Designing a minibinder against a YbaB/EbfC family protein

The starting design is a 69-residue minibinder that lies across strands and helices of its target, a YbaB/EbfC family nucleoid-associated protein from Mycolicibacterium. All structures and effects here come from computation, not from experiment.

Target sequence: MSEVPSDDALCAFMTEYARQRSTSTVSGRQALAAVKAEAYSADEAVWACADGQGFVEALMIDDKAIAANTVQDLEDLISDALVDASSRGQAEGTIALSTVQSAYESAGLRSRNGKRITDAGEA

Starting design: SKEKQIRLDPELVKGPDKQIIVFTLDDDDDPKYAIYVKDVNKPDVELYIFDSEEEAEALAEELKKELEQ

Folding the sequences together gives this model.
């Protein structure tokens, strides 16, 4: 018996890898959800916080800004804070996903994994 | 001192790529109702402001249905 893995052993290994990759996708989503990116509009009238997908989780608007601005100016202030928080969140989320992916590739599965990319889009 | 704070309900609609948030811009005399829509694949945002809570709720419901399809 050689030390070279049999085809059955390799297939079982690749099946377990696919299961772990599905778990890594869940961990990737958790890492994205843990990102908290903050941004302010001009004059700090609006503050927003977004996660790593760019989804906004909190929004604060100064009462004085609501009273002092036209609706159109307020739309601009709110949109500026939301876009900036979302953009920063996505940038931080990209880094967080890269960190997860690099840890996975450091486990030494990279070259064998490329051959068994999922069939999830075909059924 | 007083700050207006809008807490976003975690049950507000999130699809895989889209978020819809309904909130109020409270001016003491003239409240407005806002809907924010973010598609994370686009750089732009959509912000709709209504004088009527009913109109805002109706649009939000339609947008939620579209996400669930």
């Amino acid at each position: 018996m050689s030390e070279v893995p049999s085809d059955d052993a390799l297939c079982a290994f690749m099946t377990e890898y696919a299961r772990q990759r599905s778990t890594s996708t869940v961990s990737g989503r958790q890492a994205l959800a843990a990102v908290k990116a903050e941004a302010y509009s001009a004059d700090e009238a609006v503050w927003a916080c977004a996660d790593g997908q760019g989804f906004v989780e909190a929004l604060m608007i100064d009462d004085k800004a609501i009273a002092a601005n036209t609706v159109q100016d307020l739309e601009d202030l709110i949109s500026d804070a939301l876009v900036d928080a979302s953009s920063r969140g996505q940038a931080e989320g990209t880094i967080a996903l890269s960190t997860v992916q690099s840890a996975y590739e450091s486990a030494g599965l990279r070259s064998r994994n490329g051959k068994r990319i999922t069939d999830a889009g075909e059924a | 001192s007083k700050e207006k704070q809008i807490r976003l309900d975690p049950e507000l609609v999130k699809g895989p790529d889209k978020q819809i948030i309904v909130f109020t811009l409270d001016d003491d005399d003239d409240p407005k109702y806002a809907i924010y829509v973010k598609d994370v694949n686009k750089p732009d945002v959509e912000l709709y402001i209504f004088d009527s809570e009913e109109e805002a709720e109706a649009l939000a419901e339609e947008l939620k249905k579209e996400l669930e399809q």

The binder's K4 and I6 form backbone hydrogen bonds with target I61 and L59. Its K14, Q19 and V40 gather around target F55, while L25, K32, Y36, V45, L47 and I49 cover the helical face from target V71 to V83. Each design is compared with the template, meaning the best design so far.

1. What's the predicted effect of K4->V on binding? Neutral. Valine keeps the backbone hydrogen bond to target I61 and packs on that residue instead of I66, which the binder's L25 now reaches. The contacts seem merely redistributed, and the template stays.

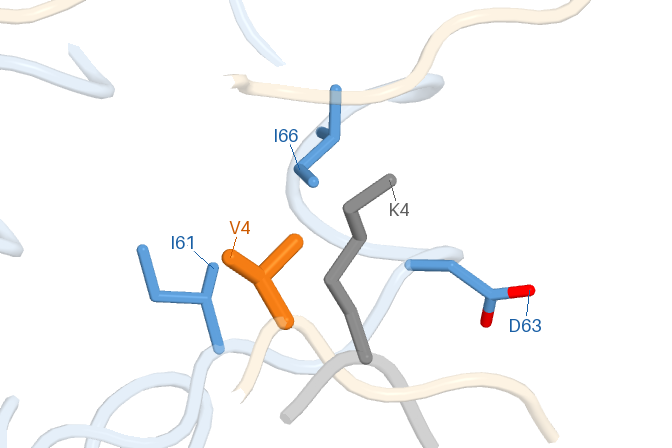
K4->V near target I61, D63 and I66, with the old side chain gray, the new one orange and target residues blue. Dashes in these pictures mark polar contacts in a single prediction; only those that persist from model to model count as bonds in the text.

2. Does I6->S + G15->L + P16->V disrupt association with the target? Yes, association is predicted to weaken, and no reliable pose emerges. In the template, I6 packs on target L59 and I61, whereas G15 and P16 only graze the F55 region. A small polar serine probably serves that hydrophobic patch poorly, though it is not tested alone.

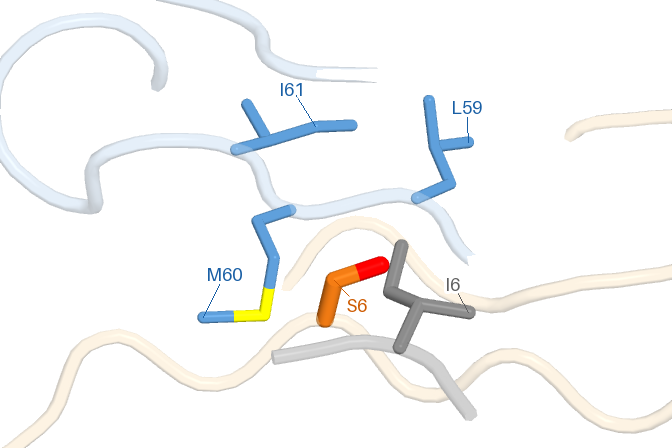
I6->S near target L59, M60 and I61.

3. Does E3->M improve binding, or is it a liability? It greatly improves predicted binding. Glutamate only brushed target M60, I61 and D63; methionine packs against M60, I61 and D62. The binder's S1 also gains a hydrogen bond to target D62 and contact with K64. A flexible nonpolar chain likely suits this spot better than a negative charge beside two aspartates. This becomes the template.

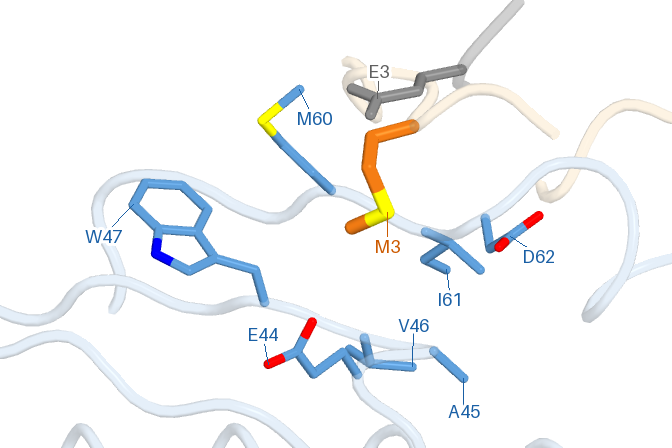
E3->M among target residues including W47, M60, I61 and D62.

4. After M3->I + K14->A + Y36->H, does the binder attach better than before? No, it is expected to attach less well. Isoleucine retains only target M60 of methionine's partners, alanine loses lysine's contact with F55, and histidine still meets V56 and L82. New hydrogen bonds elsewhere, to target Q53 and Q90, apparently fail to compensate for the thinner packing.

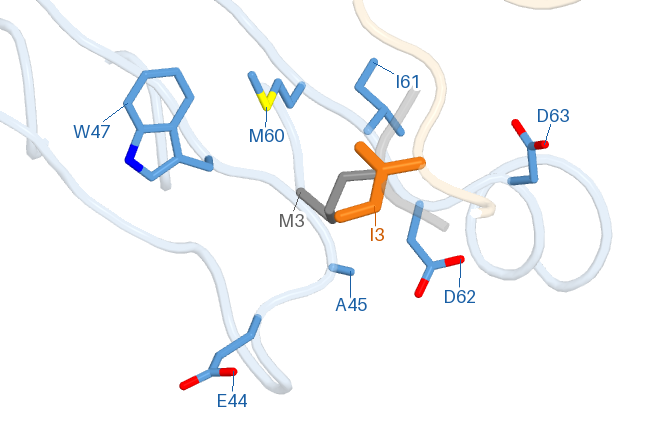
M3->I among target residues including M60, I61 and D62.

5. Does the S1->K + L8->F + Y36->W variant gain or lose affinity? It loses predicted affinity. The larger rings add contacts, F8 with target A58 and W36 with S86, but K1 gives up serine's hydrogen bond to D62 and its packing on K64. That loss may matter, or the rings may fit poorly; this design cannot separate the two.

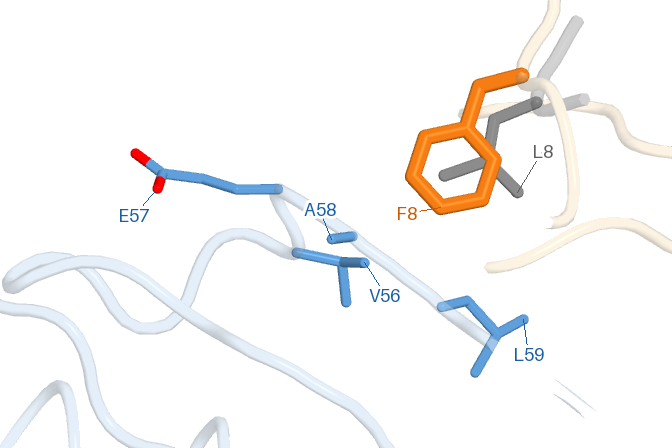
L8->F beside target V56, E57, A58 and L59.

6. Is it true that K4->I + D26->P + Y48->K would leave binding unaffected? No, computed binding rises. I4 keeps the backbone bond to target I61 and adds packing on D63. Proline settles against target I66, which aspartate hardly reached, and K48, like the tyrosine before it, only skims E75. No single mutation can be credited from this result, and all three enter the template.

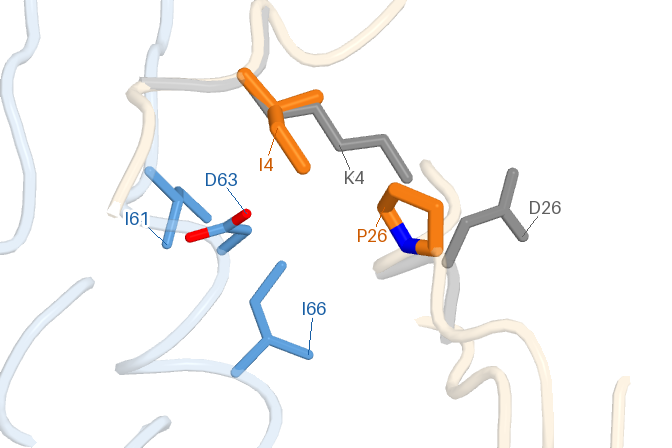
K4->I and D26->P near target I61, D63 and I66.

7. What's the predicted effect of I6->V on binding? Negative. Valine preserves the backbone bond to target L59 and still packs on L59 and I61. Being one carbon smaller, it presumably fills the space between them less completely.

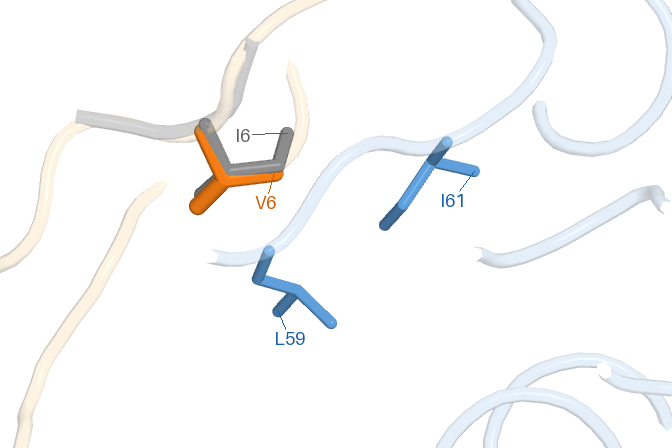
I6->V beside target L59 and I61.

8. Does K18->L + Q19->N + F23->L disrupt association? Yes, severely in the prediction, which yields no dependable pose. The template's Q19 packs on target F55 and hydrogen-bonds to the V56 backbone, F23 rests on L59, and K18 is marginal to F55. Shortening Q19 and F23 could remove two supports at once, although the blame cannot be divided.

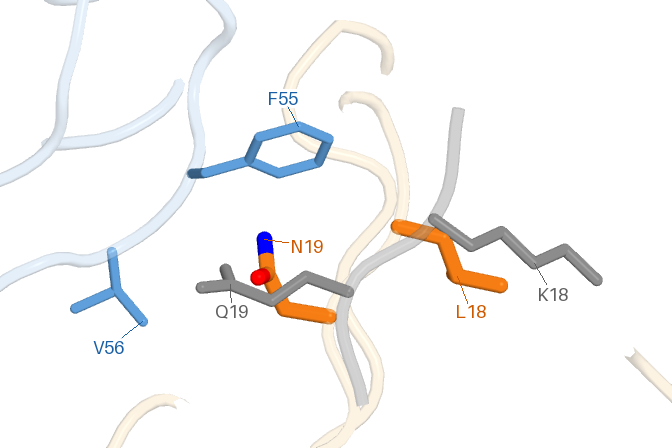
Q19->N and K18->L near target F55 and V56, with the variant laid onto the template's pose.

9. Does K18->H improve binding, or is it a liability? It improves modelled binding. Histidine, like lysine, makes only glancing contact with target F55, while the binder's L8 gains packing on L59. The benefit may be indirect, since the contacts at position 18 do not explain it. H18 joins the template.

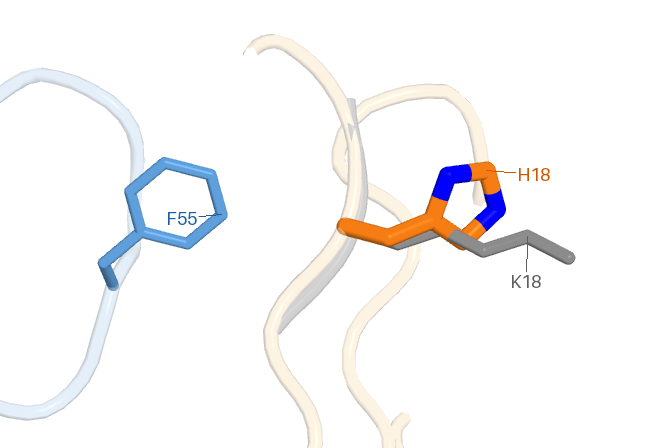
K18->H beside target F55.

10. Could you say whether Q5->P + I6->V + L8->F makes the binder attach better? No, it is predicted to attach less well. Proline packs on target M60, which glutamine only grazed, and V6 and F8 keep their predecessors' partners, while the binder's L25 loses target I78. Valine at position 6 was already costly alone and may account for the decline.

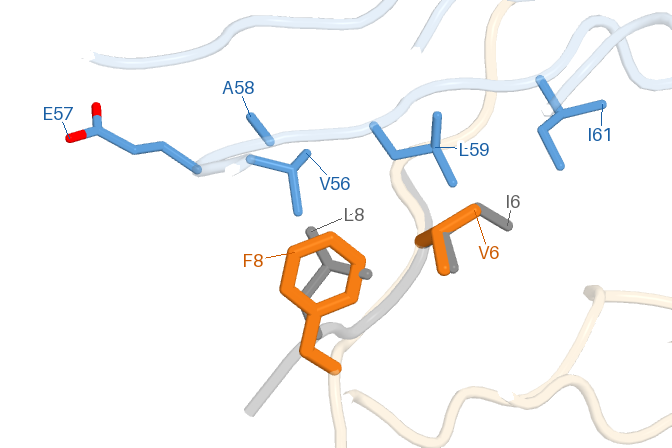
L8->F and I6->V along target V56, E57, A58, L59 and I61.

11. Does the K32->Y variant gain or lose affinity? It loses a great deal of predicted affinity. Tyrosine packs on target V71 just as lysine did; elsewhere, contacts with target V56 and I66 appear and one with S79 disappears. These shifts hardly explain so large a drop, though lysine's charge may suit this acidic target.

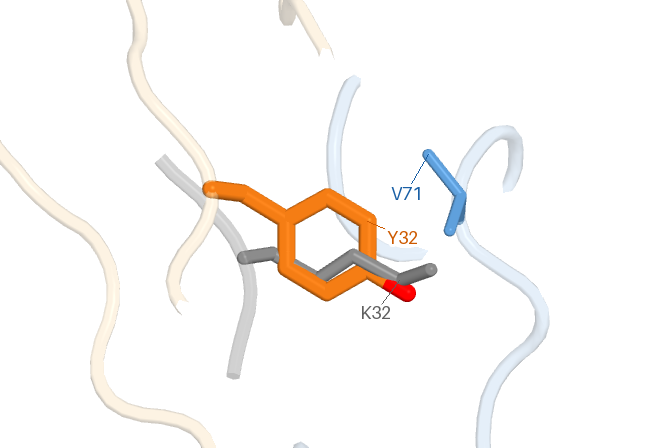
K32->Y beside target V71.

12. Is it true that I6->V + L8->F + D27->S would leave binding unaffected? No, binding is expected to drop. V6 and F8 meet the same target residues as before, and position 27 has no lasting target contact in either form. The smaller side chain at position 6 is again a plausible cause.

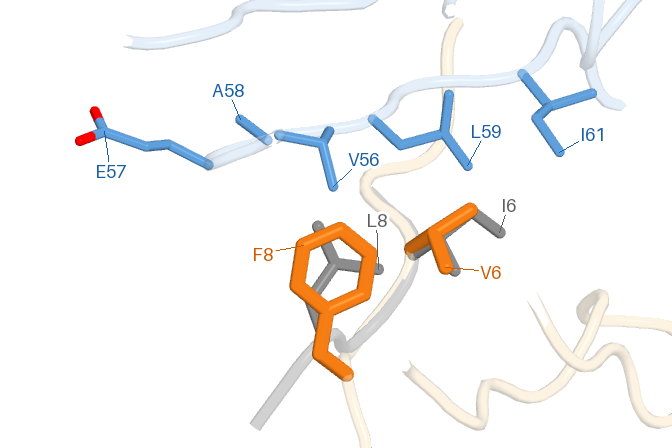
L8->F and I6->V against the target stretch from V56 to L59, and I61.

13. What's the predicted effect of I6->K + D17->M + P43->V on binding? Strongly negative, with no trustworthy pose. D17 and P43 lay at the fringes of target F55 and V83, but I6 sat directly against L59 and I61. Placing a charge on that hydrophobic patch is a likely problem, although the other mutations may contribute.

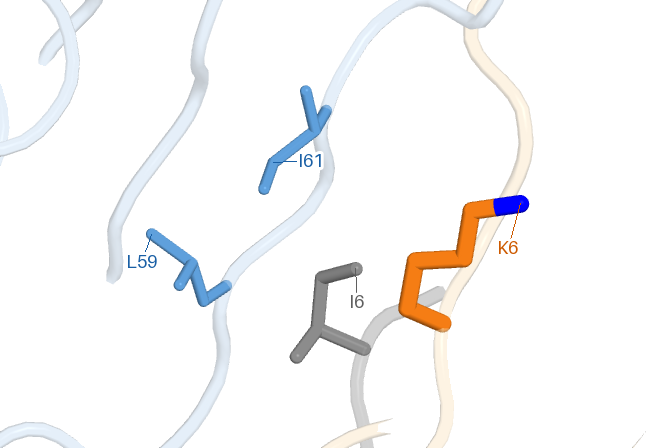
I6->K near target L59 and I61.

14. Does E11->S disrupt association? Yes, the modelled association is badly disrupted. Glutamate scarcely touched target V56, and serine makes no consistent contact. Farther away, the binder's V40 loses its backbone hydrogen bond to target Q90, and V45 loses S79. Perhaps E11 helps hold the binder in a shape that fits.

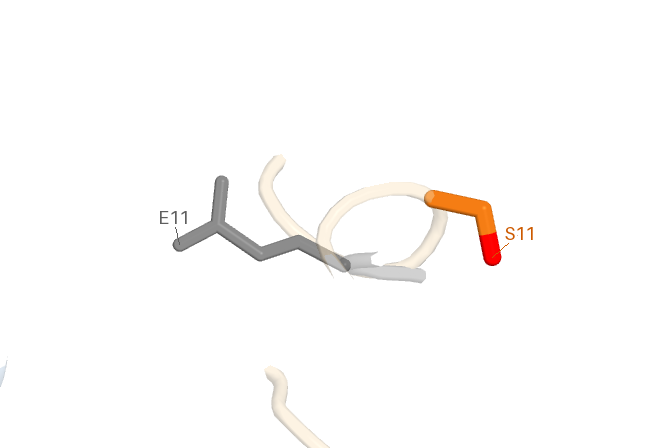
E11->S, with the old binder laid onto the new pose and no target residue close enough to draw.

15. Does I6->V, made alone on the present template, improve binding, or is it a liability? It's a predicted liability. Contacts with target L59 and I61 persist, while the binder's P26 gains target I66 and V45 loses L82. The same result on two templates supports a preference for isoleucine's extra bulk.

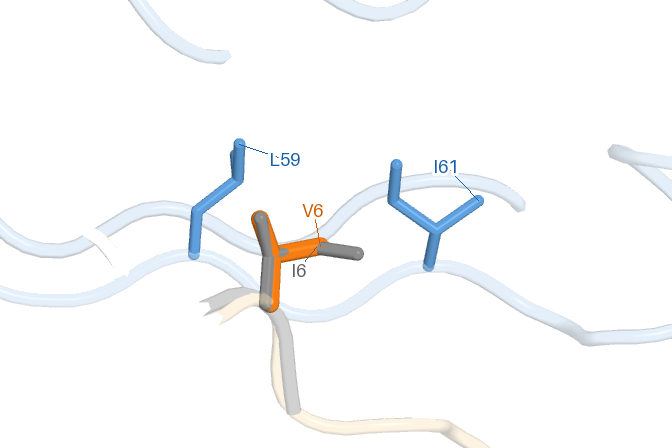
I6->V next to target L59 and I61.

16. After P43->G, does the binder attach better than before? No, it attaches less well in the model. Both residues only brush target V83; elsewhere, some packing is gained and the binder's L8 loses target V56. Glycine may loosen a loop that proline stiffens, between the binder's contacting residues V40 and V45.

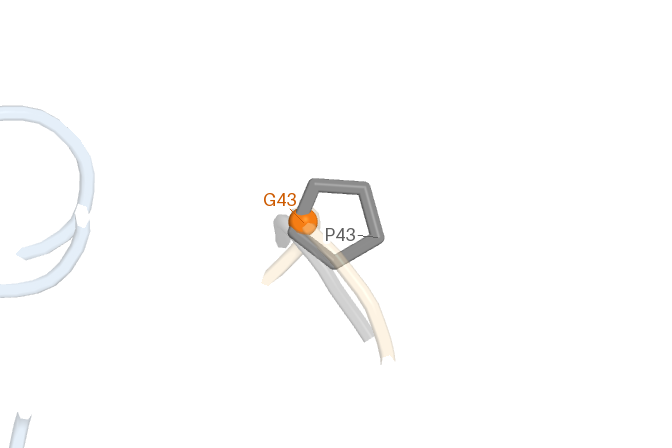
P43->G, with no target residue close enough to draw.

17. Does the K48->Y variant gain or lose affinity? Its computed affinity falls sharply. Lysine lay at the edge of target E75, and tyrosine has no stable contact. Attraction between opposite charges could operate without close packing. Because this reverses one mutation from design 6, it suggests that K48 contributed to that gain.

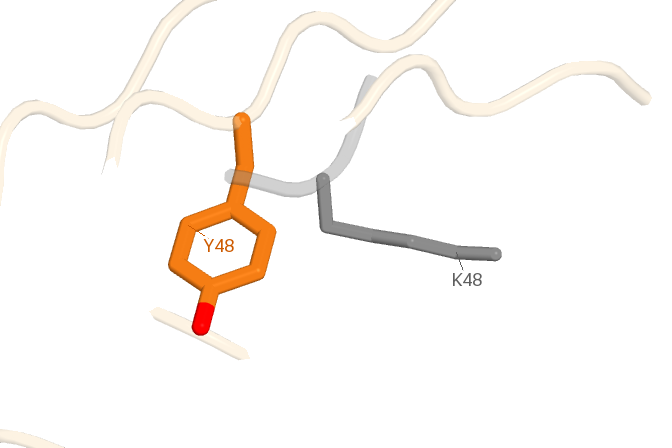
K48->Y, with the old binder laid onto the new pose and no target residue near enough to show.

18. Is it true that L8->F + P26->E + K32->Y would leave binding unaffected? No, predicted binding drops steeply. F8 keeps leucine's partners, and E26, like proline in this template, only grazes target I66. Y32 extends from target V71 to I66 and L74, yet tyrosine here was already very costly alone. More contacts need not make a better design.

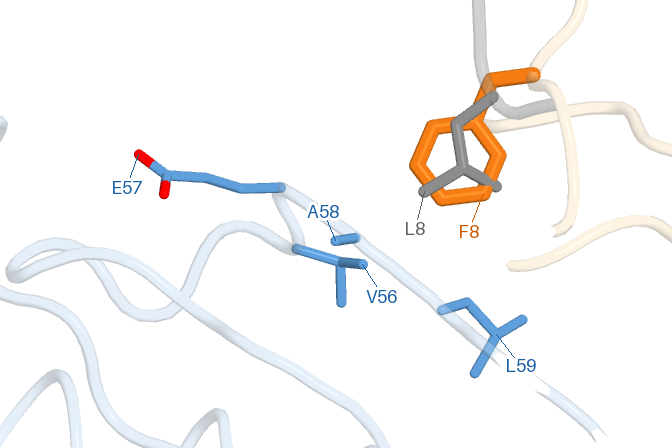
L8->F near target V56, E57, A58 and L59.

19. What's the predicted effect of I35->V on binding? Neutral. Neither side chain makes lasting contact with the target, which probably explains the tolerance, even though the binder's L8 loses its packing on target L59. The template stays.

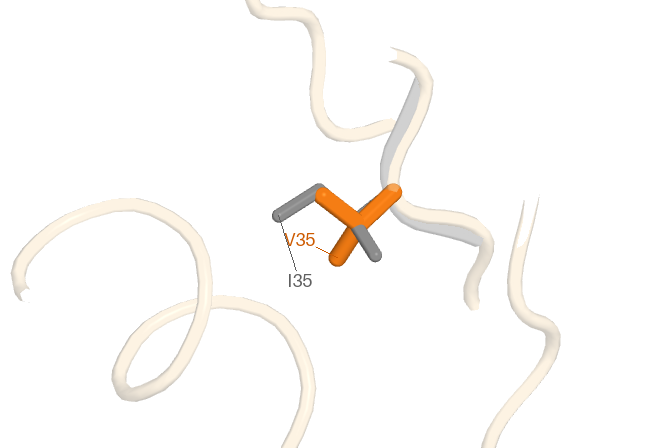
I35->V, with no target residue close enough to draw.

The best overall is design 9, which carries E3->M + K4->I + K18->H + D26->P + Y48->K. It is predicted to bind far better than the starting design, and its interface is modelled with confidence.

Final design: SKMIQIRLDPELVKGPDHQIIVFTLPDDDDPKYAIYVKDVNKPDVELKIFDSEEEAEALAEELKKELEQ

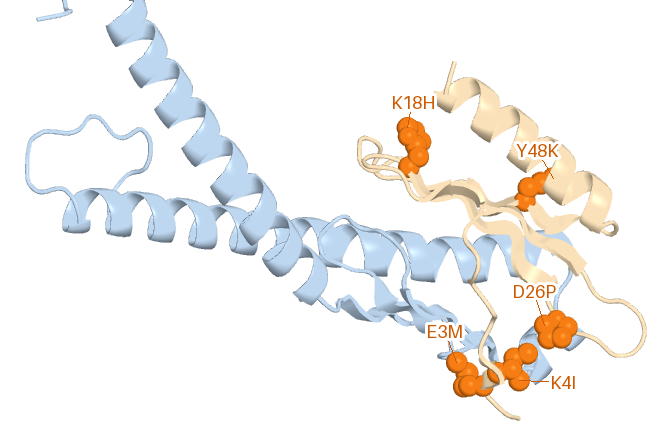
The whole final complex, with the target pale blue, the binder pale orange and side chains that differ from the start as orange spheres.

The predictions favor a binder that pairs its backbone with target L59 and I61, through positions 6 and 4, and covers that strand with nonpolar side chains. Methionine is preferred to glutamate at position 3, and isoleucine to valine at position 6. The favored design also keeps the binder's S1 bonded to target D62, K14, Q19 and V40 around target F55, L8 and F23 on target L59, and L25, Y36, V45, L47 and I49 along the helical face.

At the margins, the predictions favor lysine at binder positions 32 and 48, near target V71 and E75, together with H18, E11 and P43. They argue against tyrosine at 32 or 48, serine at 11 and glycine at 43. Polar residues at position 6, phenylalanine at 8 and shorter side chains at 19 and 23 also look best avoided, though these appear only in combination with other mutations.